# Fitting a minibinder to a bacterial nuclear transport factor 2 family protein

A site that mixes oily side chains with charges and exposed backbone poses an awkward chemical problem. A binder has to cover the nonpolar surface without stripping water from polar groups and leaving them unpartnered. Here that surface belonged to a bacterial nuclear transport factor 2 family protein, and a 70-residue minibinder approached it mainly through its first helix.

Target sequence: MKKIFLSILILVISTESFAERTDSIPANPADVSTSDAIIKAVYDVISGPAGEKRNWDRMRTLFMPNARMMPTGKTQTGEGAIRTYSVEDYINGLGPILEANGFFETEIGRKTEQYGNILHAFSSYESRKTKADEKPFIRGINSFQLWNDGQRWWVLSILWESESKENPIPEKYIDKKPKATSIDQ

Starting binder: MLTKAEFYFRASFYGSIAETAYEDGDEAALQEQVKQLEKAVKQRFPGATKEEVKELVKEILRGFGVELNN

Structure prediction before any mutation:
């Protein structure tokens, strides 16, 4: 339809692949030096007690400029639904809620595959209002797409879906915690 | 006032929690999410009537498999 628009998009993508972001706050190397570190940083940056501001600038350093955040859901007819939103949409939409209410999201299992500079992870999570809460109020899976530019890891996208009774998280995606008696083995 | 994207994030967040509460039979937790969804609808559509807010919340929750009795 608009040939000029498509050509501009391709050019922008090509130039961004080789350029570091010079106008943004630099990432802490400890957050982005390994794939494990950047995934943990995502969970850490959104977590905190009620009334505490999160470091949203730290959040921004973890994601590519055009990174996609994609909550999934269903329509009224039960069809799958997905939308593509920016990191800024996440920060502005959920940030105030996480800060006001308290929110602690922790990883309970991870499966990864890596080839060269690309990695994906199924990162199972559970979320609590306080660390002391006995039960999480929600569980789900974050599907991470990561990229290493040769200097650091970047989050390209996170797609996630919440657990339901109809679709429990498969046990293979949940790490088993050793019991006290397991220490004797 | 919430943008369309911001509203979608909040609706998805509260709706998912409401689904879990509903499945668990946790009425207090479910009603907390209903309250938060009503707040988000009002922030997205400040001119909406009380009945329009309630109806949109019911519609959102049906998308998560939650059927409110009221």
């Amino acid at each position: 339809m608009k040939k000029i628009f498509l050509s501009i998009l391709i050019l922008v993508i090509s130039t961004e692949s080789f350029a570091e972001r010079t106008d943004s706050i630099p990432a802490n190397p400890a957050d982005v030096s390994t794939s494990d570190a950047i995934i943990k940083a995502v969970y850490d940056v959104i977590s905190g007690p009620a009334g505490e501001k999160r470091n949203w600038d730290r959040m921004r350093t973890l994601f590519m400029p055009n990174a996609r955040m994609m909550p999934t859901g269903k329509t009224q007819t039960g069809e799958g639904a997905i939308r593509t939103y920016s990191v800024e949409d996440y920060i502005n939409g959920l940030g105030p809620i996480l800060e006001a209410n308290g929110f602690f999201e922790t990883e309970i299992g991870r499966k990864t595959e890596q080839y060269g500079n690309i990695l994906h992870a199924f990162s199972s999570y559970e979320s609590r209002k306080t660390k002391a809460d006995e039960k999480p109020f929600i569980r789900g899976i974050n599907s991470f797409q990561l990229w290493n530019d040769g200097q650091r890891w970047w989050v390209l996208s996170i797609l996630w879906e919440s657990e339901s009774k109809e679709n429990p998280i498969p046990e293979k995606y949940i790490d088993k915690k050793p019991k006290a008696t397991s220490i004797d083995q | 006032m919430l943008t369309k994207a911001e509203f979608y994030f909040r609706a998805s967040f509260y709706g998912s929690i409401a689904e879990t509460a509903y499945e668990d039979g946790d009425e207090a937790a479910l009603q907390e999410q209903v309250k938060q969804l009503e707040k988000a609808v009002k922030q997205r559509f400040p001119g909406a009537t009380k009945e329009e807010v309630k109806e949109l919340v019911k519609e959102i929750l049906r998308g998560f498999g939650v059927e409110l009795n009221n």

No affinity was measured in an experiment; every structure and outcome below is a prediction. Each step was compared with the template, the best design up to that point, and its mutations were carried forward only if the variant ranked higher.

## Step 1: Glu6 to Val and Glu23 to Lys

The first step paired Glu6 to Val with Glu23 to Lys, and predicted affinity worsened. Near opposite ends of the binder's first helix, Glu6 had rested against target Asn92 and Gly93, while Glu23 had touched target Ser164 and hydrogen-bonded to the backbone of Lys165. The variant could not be placed reliably on the target, and neither mutation could be blamed alone.

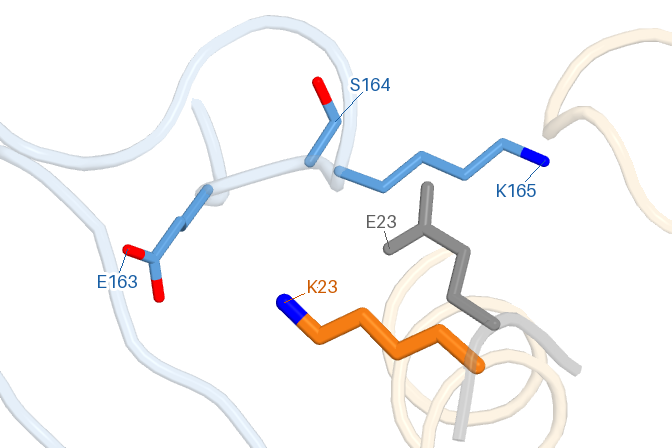
Binder Glu23 to Lys, with the old side chain gray, the new one orange, and target Glu163, Ser164 and Lys165 blue. Dashes in these pictures mark polar contacts in a single prediction; the description keeps to bonds found in a majority of the models.

## Step 2: Gly63 to Leu

As a result of changing Gly63 to Leu, predicted affinity was lost. This glycine in the binder's third helix had only grazed target Lys74, Thr75 and Gln76. Leucine adds bulk and restricts the backbone, but without a dependable model of the complex, the cause remained open.

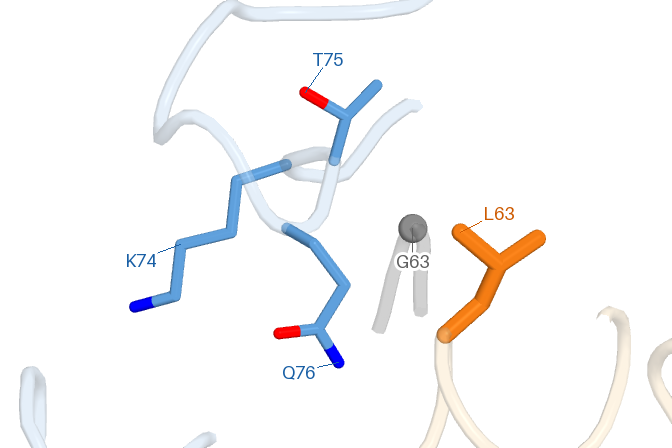
Binder Gly63 to Leu beside target Lys74, Thr75 and Gln76.

## Step 3: Ser16 to Trp

Introducing Ser16 to Trp decreased the binder's computed affinity. The serine, partway along the first helix, had hydrogen-bonded to target Ser162. No convincing bound arrangement emerged with tryptophan, which could have reflected either the missing hydroxyl or a ring too large for the space.

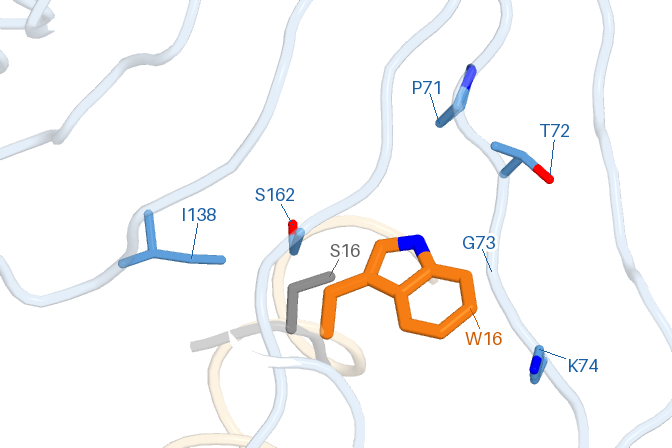
Binder Ser16 to Trp among target Pro71, Thr72, Ile138 and Ser162.

## Step 4: Ser16 to Ala

Predicted affinity following Ser16 to Ala turned out about the same, so the template kept serine. Alanine traded the hydrogen bond to target Ser162 for packing against target Ile138, and binder Glu23 lost its contact with target Ser164. The bond therefore looked dispensable, making bulk the likelier problem with tryptophan.

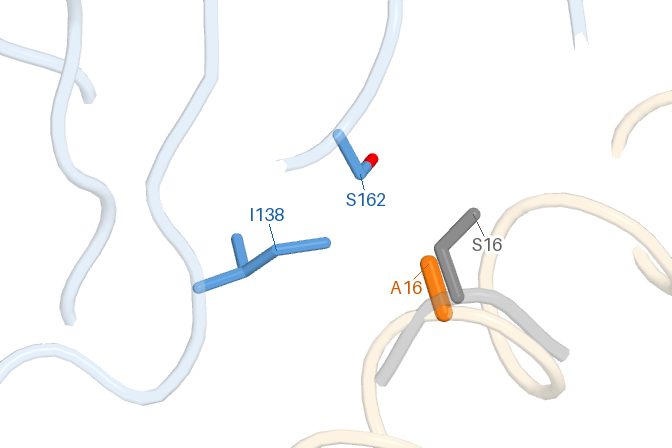
Binder Ser16 to Ala next to target Ile138 and Ser162.

## Step 5: Phe9 to Tyr

Next came Phe9 to Tyr, and modelled affinity worsened. The binder's phenylalanine had sat in a largely nonpolar patch formed by target Pro71, Tyr85, Asp89, Tyr90, Leu94 and Trp160. The variant's placement was uncertain, but tyrosine's extra hydroxyl may have lacked room or a hydrogen-bonding partner there.

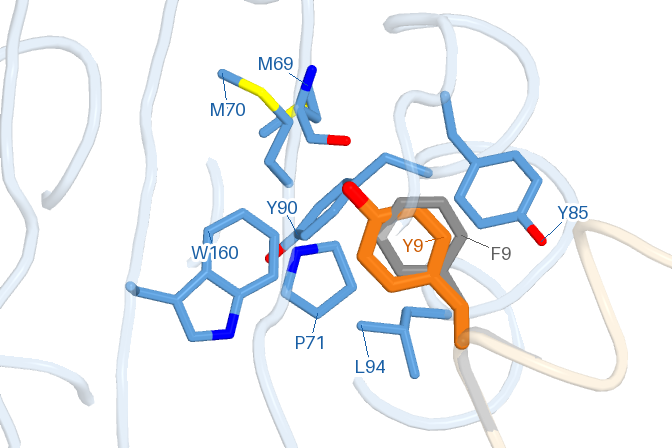
Binder Phe9 to Tyr, overlaid on the earlier pose, with target Pro71, Tyr85, Tyr90, Leu94 and Trp160.

## Step 6: Phe13 to Met

Changing Phe13 to Met cost the binder predicted affinity. One helical turn beyond binder position 9, the ring had nestled against target Leu94, Ile97, Leu98 and Phe103. Methionine yielded no trustworthy complex. Although also hydrophobic, its flexible chain probably made a poor substitute for a broad, rigid ring.

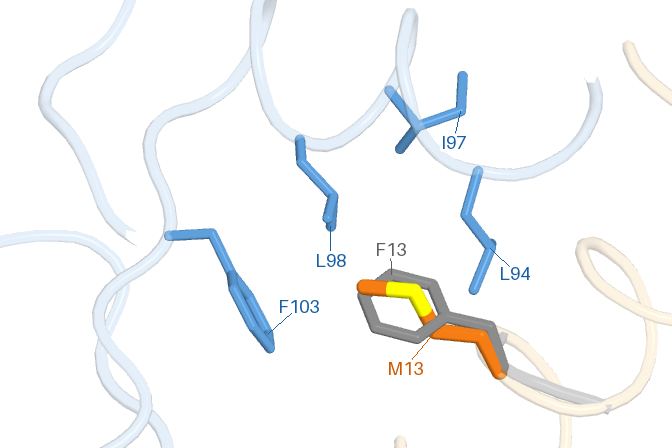
Binder Phe13 to Met, overlaid on the earlier pose, with target Leu94, Ile97, Leu98 and Phe103.

## Step 7: Tyr14 to Ile and Gly63 to Tyr

Introducing Tyr14 to Ile together with Gly63 to Tyr left expected affinity essentially unchanged, and neither was kept. Isoleucine preserved the contact with target Ile97, and the new tyrosine leaned on target Thr75. Elsewhere, binder Glu32 gained a salt bridge to target Lys129, while binder Ala5 lost touch with target Asp89. Opposing effects may have cancelled, but position 63 could evidently house a large residue in this pairing.

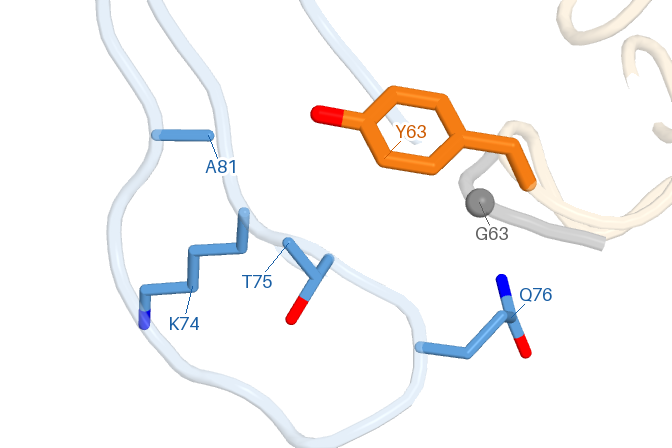
Binder Gly63 to Tyr near target Lys74, Thr75, Gln76 and Ala81.

## Step 8: Ala5 to Tyr

Computed affinity after Ala5 to Tyr turned out far lower. Early in the binder's first helix, alanine's methyl group had fitted against target Tyr85 and Asp89. The variant found no well-defined position on the target, plausibly because a large ring kept the helix from approaching closely.

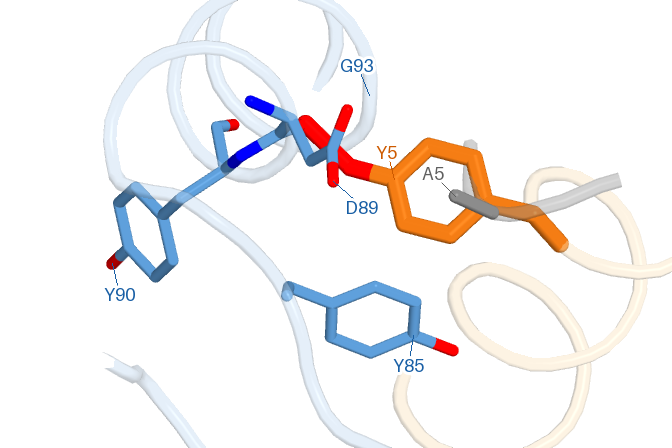
Binder Ala5 to Tyr beside target Tyr85, Asp89, Tyr90 and Gly93.

## Step 9: Tyr14 to Phe

With Tyr14 to Phe, predicted affinity improved, and this variant became the template. Both rings lay against target Ile97, so removing the hydroxyl may have better suited that nonpolar neighbor. Binder Glu32 also formed a salt bridge with target Lys129, although the same bridge had appeared in step 7 without a net gain. The contacts alone did not settle the reason.

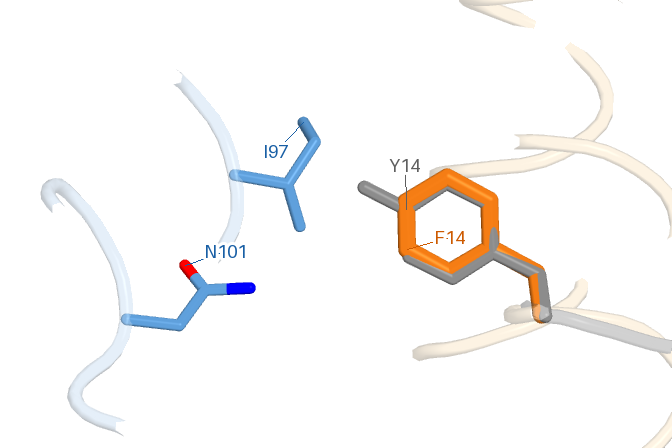
Binder Tyr14 to Phe with target Ile97 and Asn101.

## Step 10: Phe13 to Val

As a result of Phe13 to Val, a great deal of modelled affinity was lost, and no reliable complex remained. Valine was probably too short to cover target Leu94, Ile97, Leu98 and Phe103 as the ring had, and its branching near the backbone is less favorable in a helix. Together with methionine, it suggested that this cluster needed size and shape as well as hydrophobicity.

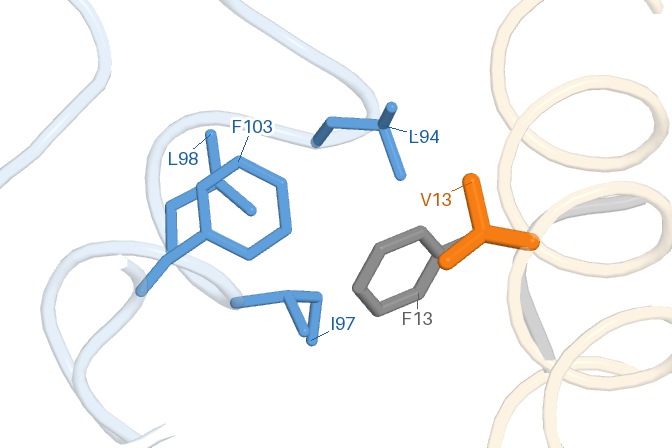
Binder Phe13 to Val, overlaid on the earlier pose, with target Leu94, Ile97, Leu98 and Phe103.

## Step 11: Arg10 to Met

Introducing Arg10 to Met sharply decreased predicted affinity. From the binder's first helix, arginine had hydrogen-bonded to the backbone of target Gly93 while lying against that residue and Ile97. The variant's binding geometry was unresolved. Methionine offers a long chain but no side-chain hydrogen-bond donor, so losing the polar link was a likely cause.

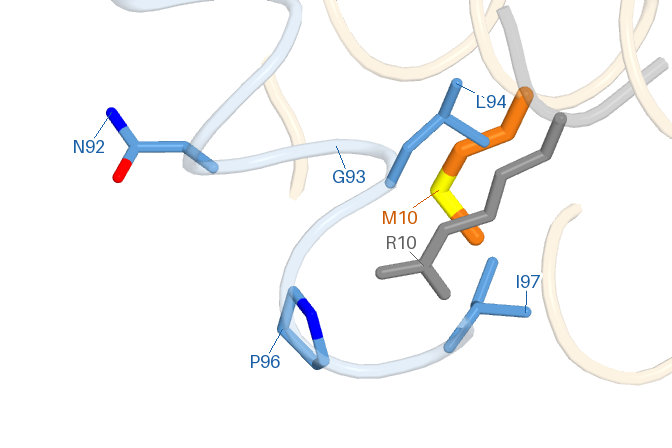
Binder Arg10 to Met near target Asn92, Gly93, Pro96 and Ile97.

## Step 12: Phe9 to Leu

Predicted affinity following Phe9 to Leu turned out far higher, and leucine joined the template. It kept the contacts with target Tyr85, Asp89 and Leu94 but gave up those with Pro71, Tyr90 and Trp160. Binder Ser16 also lost its hydrogen bond to target Ser162.

Those losses did not explain such a large gain. One possibility was that the ring had been a strained fit, whereas the smaller leucine let the helix settle comfortably while still covering nonpolar surface.

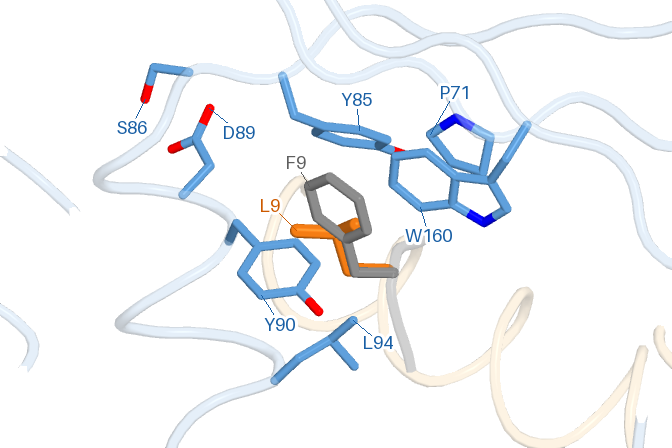
Binder Phe9 to Leu among target Pro71, Tyr85, Asp89, Tyr90, Leu94 and Trp160.

## Step 13: Glu23 to Asp

This step shortened Glu23 to Asp, and computed affinity was roughly maintained, so glutamate stayed. Aspartate no longer reached target Ser164, but it still touched target Lys165 and hydrogen-bonded to its backbone. Both acids sat near the like-charged target Glu166, so the swap seemed to preserve both the useful bond and a possible repulsion.

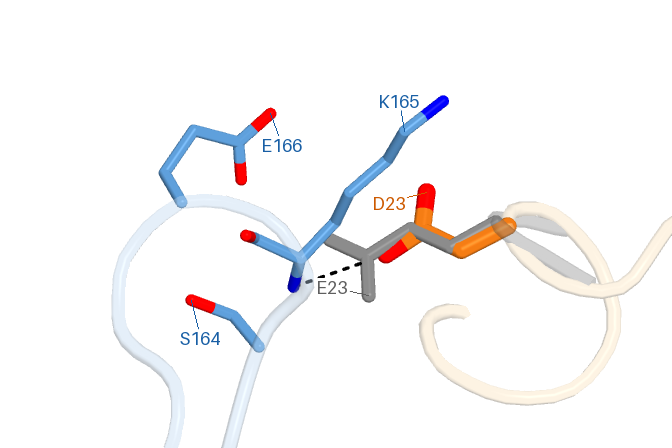
Binder Glu23 to Asp beside target Ser164, Lys165 and Glu166.

## Step 14: Ile17 to Trp

Changing Ile17 to Trp brought a loss of expected affinity. This first-helix isoleucine had contacted target Phe137, and tryptophan additionally reached target Phe103, Lys129 and Ile138. The wider footprint gave no clear reason for the decline, though fitting the bulky ring may have carried a cost in strain.

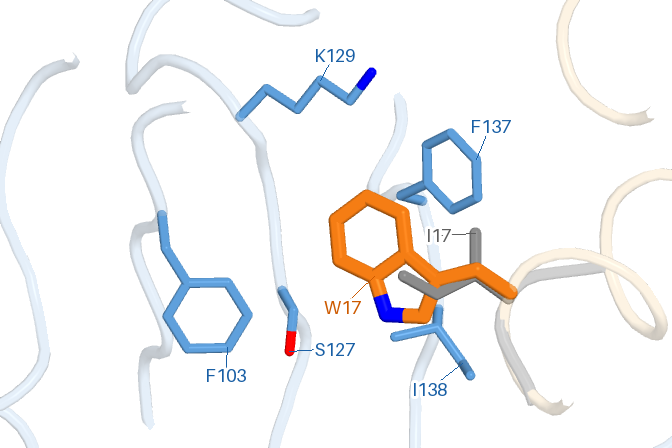
Binder Ile17 to Trp with target Phe103, Lys129, Phe137 and Ile138.

## Step 15: Leu9 to Ala

Introducing Leu9 to Ala decreased predicted affinity. Alanine still met target Tyr85 and Leu94 but no longer touched Asp89. Nearby, binder Ser12 gained packing against target Pro71, and binder Ala5 parted from target Tyr85. Shrinking position 9 apparently helped only up to a point, with alanine leaving the patch underfilled.

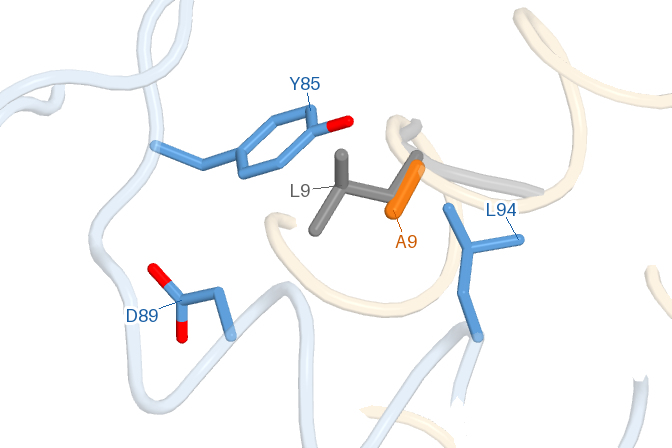
Binder Leu9 to Ala, with the old binder overlaid on the new pose, beside target Tyr85, Asp89 and Leu94.

## Step 16: Tyr8 to Glu and Ser12 to Lys

Modelled affinity following Tyr8 to Glu and Ser12 to Lys turned out higher, and both entered the template. The tyrosine had leaned on target Arg83, whereas glutamate lay against target Tyr85 and hydrogen-bonded to it. The serine had scarcely reached target Pro71, whereas lysine packed against it and hydrogen-bonded to the backbone of target Thr72.

Both new side chains thus combined packing with a polar link. As opposite charges one turn apart, they may also have steadied the first helix, but their contributions could not be separated.

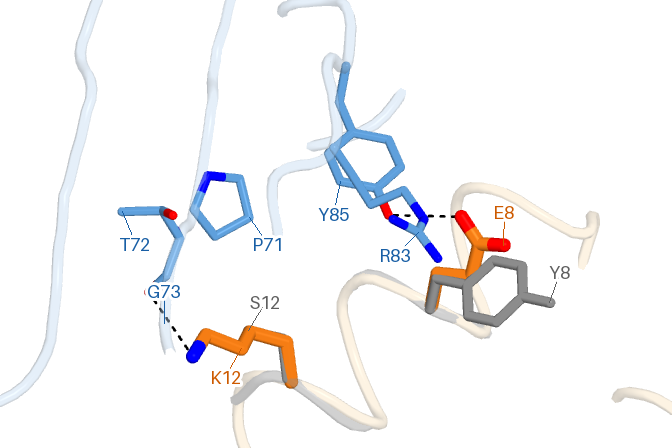
Binder Tyr8 to Glu and Ser12 to Lys with target Pro71, Thr72, Arg83 and Tyr85.

## Step 17: Leu9 to Lys and Gly63 to Gln

Leu9 to Lys came with Gly63 to Gln, and predicted affinity worsened greatly, leaving no credible bound structure. In the template, the leucine had covered target Tyr85, Asp89 and Leu94, and the glycine had by now formed a backbone-to-backbone hydrogen bond with target Gln76. Burying a charge or disturbing that bond could each have hurt, and the pairing left this undecided.

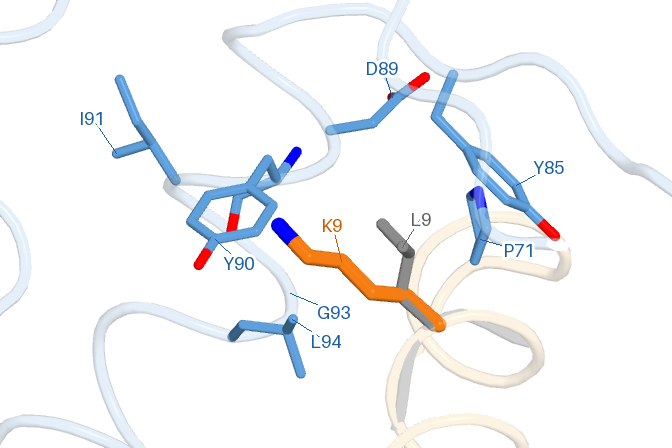
Binder Leu9 to Lys, overlaid on the earlier pose, with target Tyr85, Asp89, Tyr90 and Leu94.

## Step 18: Arg10 to Gln

As a result of Arg10 to Gln, little computed affinity was gained or lost, and arginine remained. Glutamine gave up packing against target Gly93 but kept the hydrogen bond to its backbone and the contact with target Ile97. Set beside methionine, this suggested that donating a hydrogen bond mattered more here than carrying a positive charge.

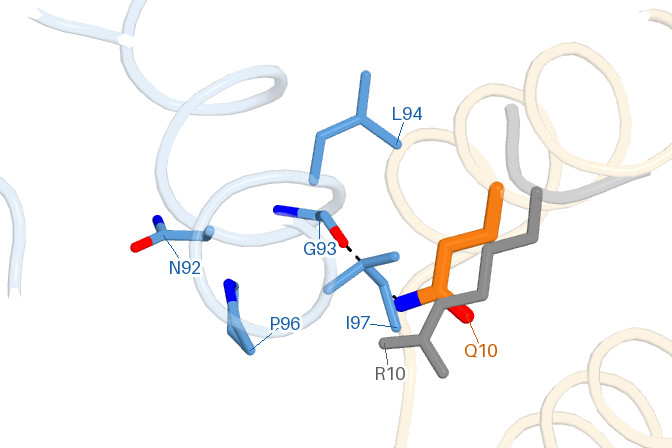
Binder Arg10 to Gln near target Asn92, Gly93, Pro96 and Ile97.

## The design with Tyr8 to Glu, Phe9 to Leu, Ser12 to Lys and Tyr14 to Phe

The template from step 16 was the best of the series, ranking far above the starting binder in predicted binding.

Final binder: MLTKAEFELRAKFFGSIAETAYEDGDEAALQEQVKQLEKAVKQRFPGATKEEVKELVKEILRGFGVELNN

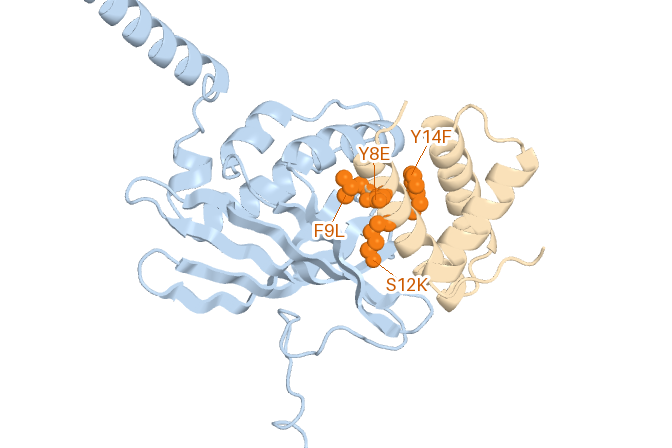
The whole final complex, with the target pale blue, the binder pale orange and side chains that differ from the start as orange spheres.

## What this target wanted from a binder

The predictions favored a closely sized hydrophobic face on the binder's first helix. Position 9 did best with leucine against target Tyr85 and Leu94, and position 13 with phenylalanine against target Leu94, Ile97, Leu98 and Phe103. Binder Phe14 and Ile17 extended that face over target Ile97 and Phe137, respectively, while small residues suited binder positions 5 and 16.

Around this core, the models favored polar side chains with partners in reach. These were arginine or glutamine at binder position 10 for the backbone of target Gly93, and the binder's Glu8 and Lys12 pair for target Tyr85 and Thr72. Either acid served at binder position 23, beside target Lys165. In the final model, binder Asp24 and Glu32 also formed salt bridges with target Lys135 and Lys129, though neither was tested by mutation.

The predictions argued against large rings at binder positions 5, 9, 16 and 17, against trimming position 9 to alanine or replacing Phe13 with a smaller hydrophobic residue, and against removing the hydrogen-bond donor at position 10. At this site, how well a side chain fitted appeared to matter more than how much of the target it touched.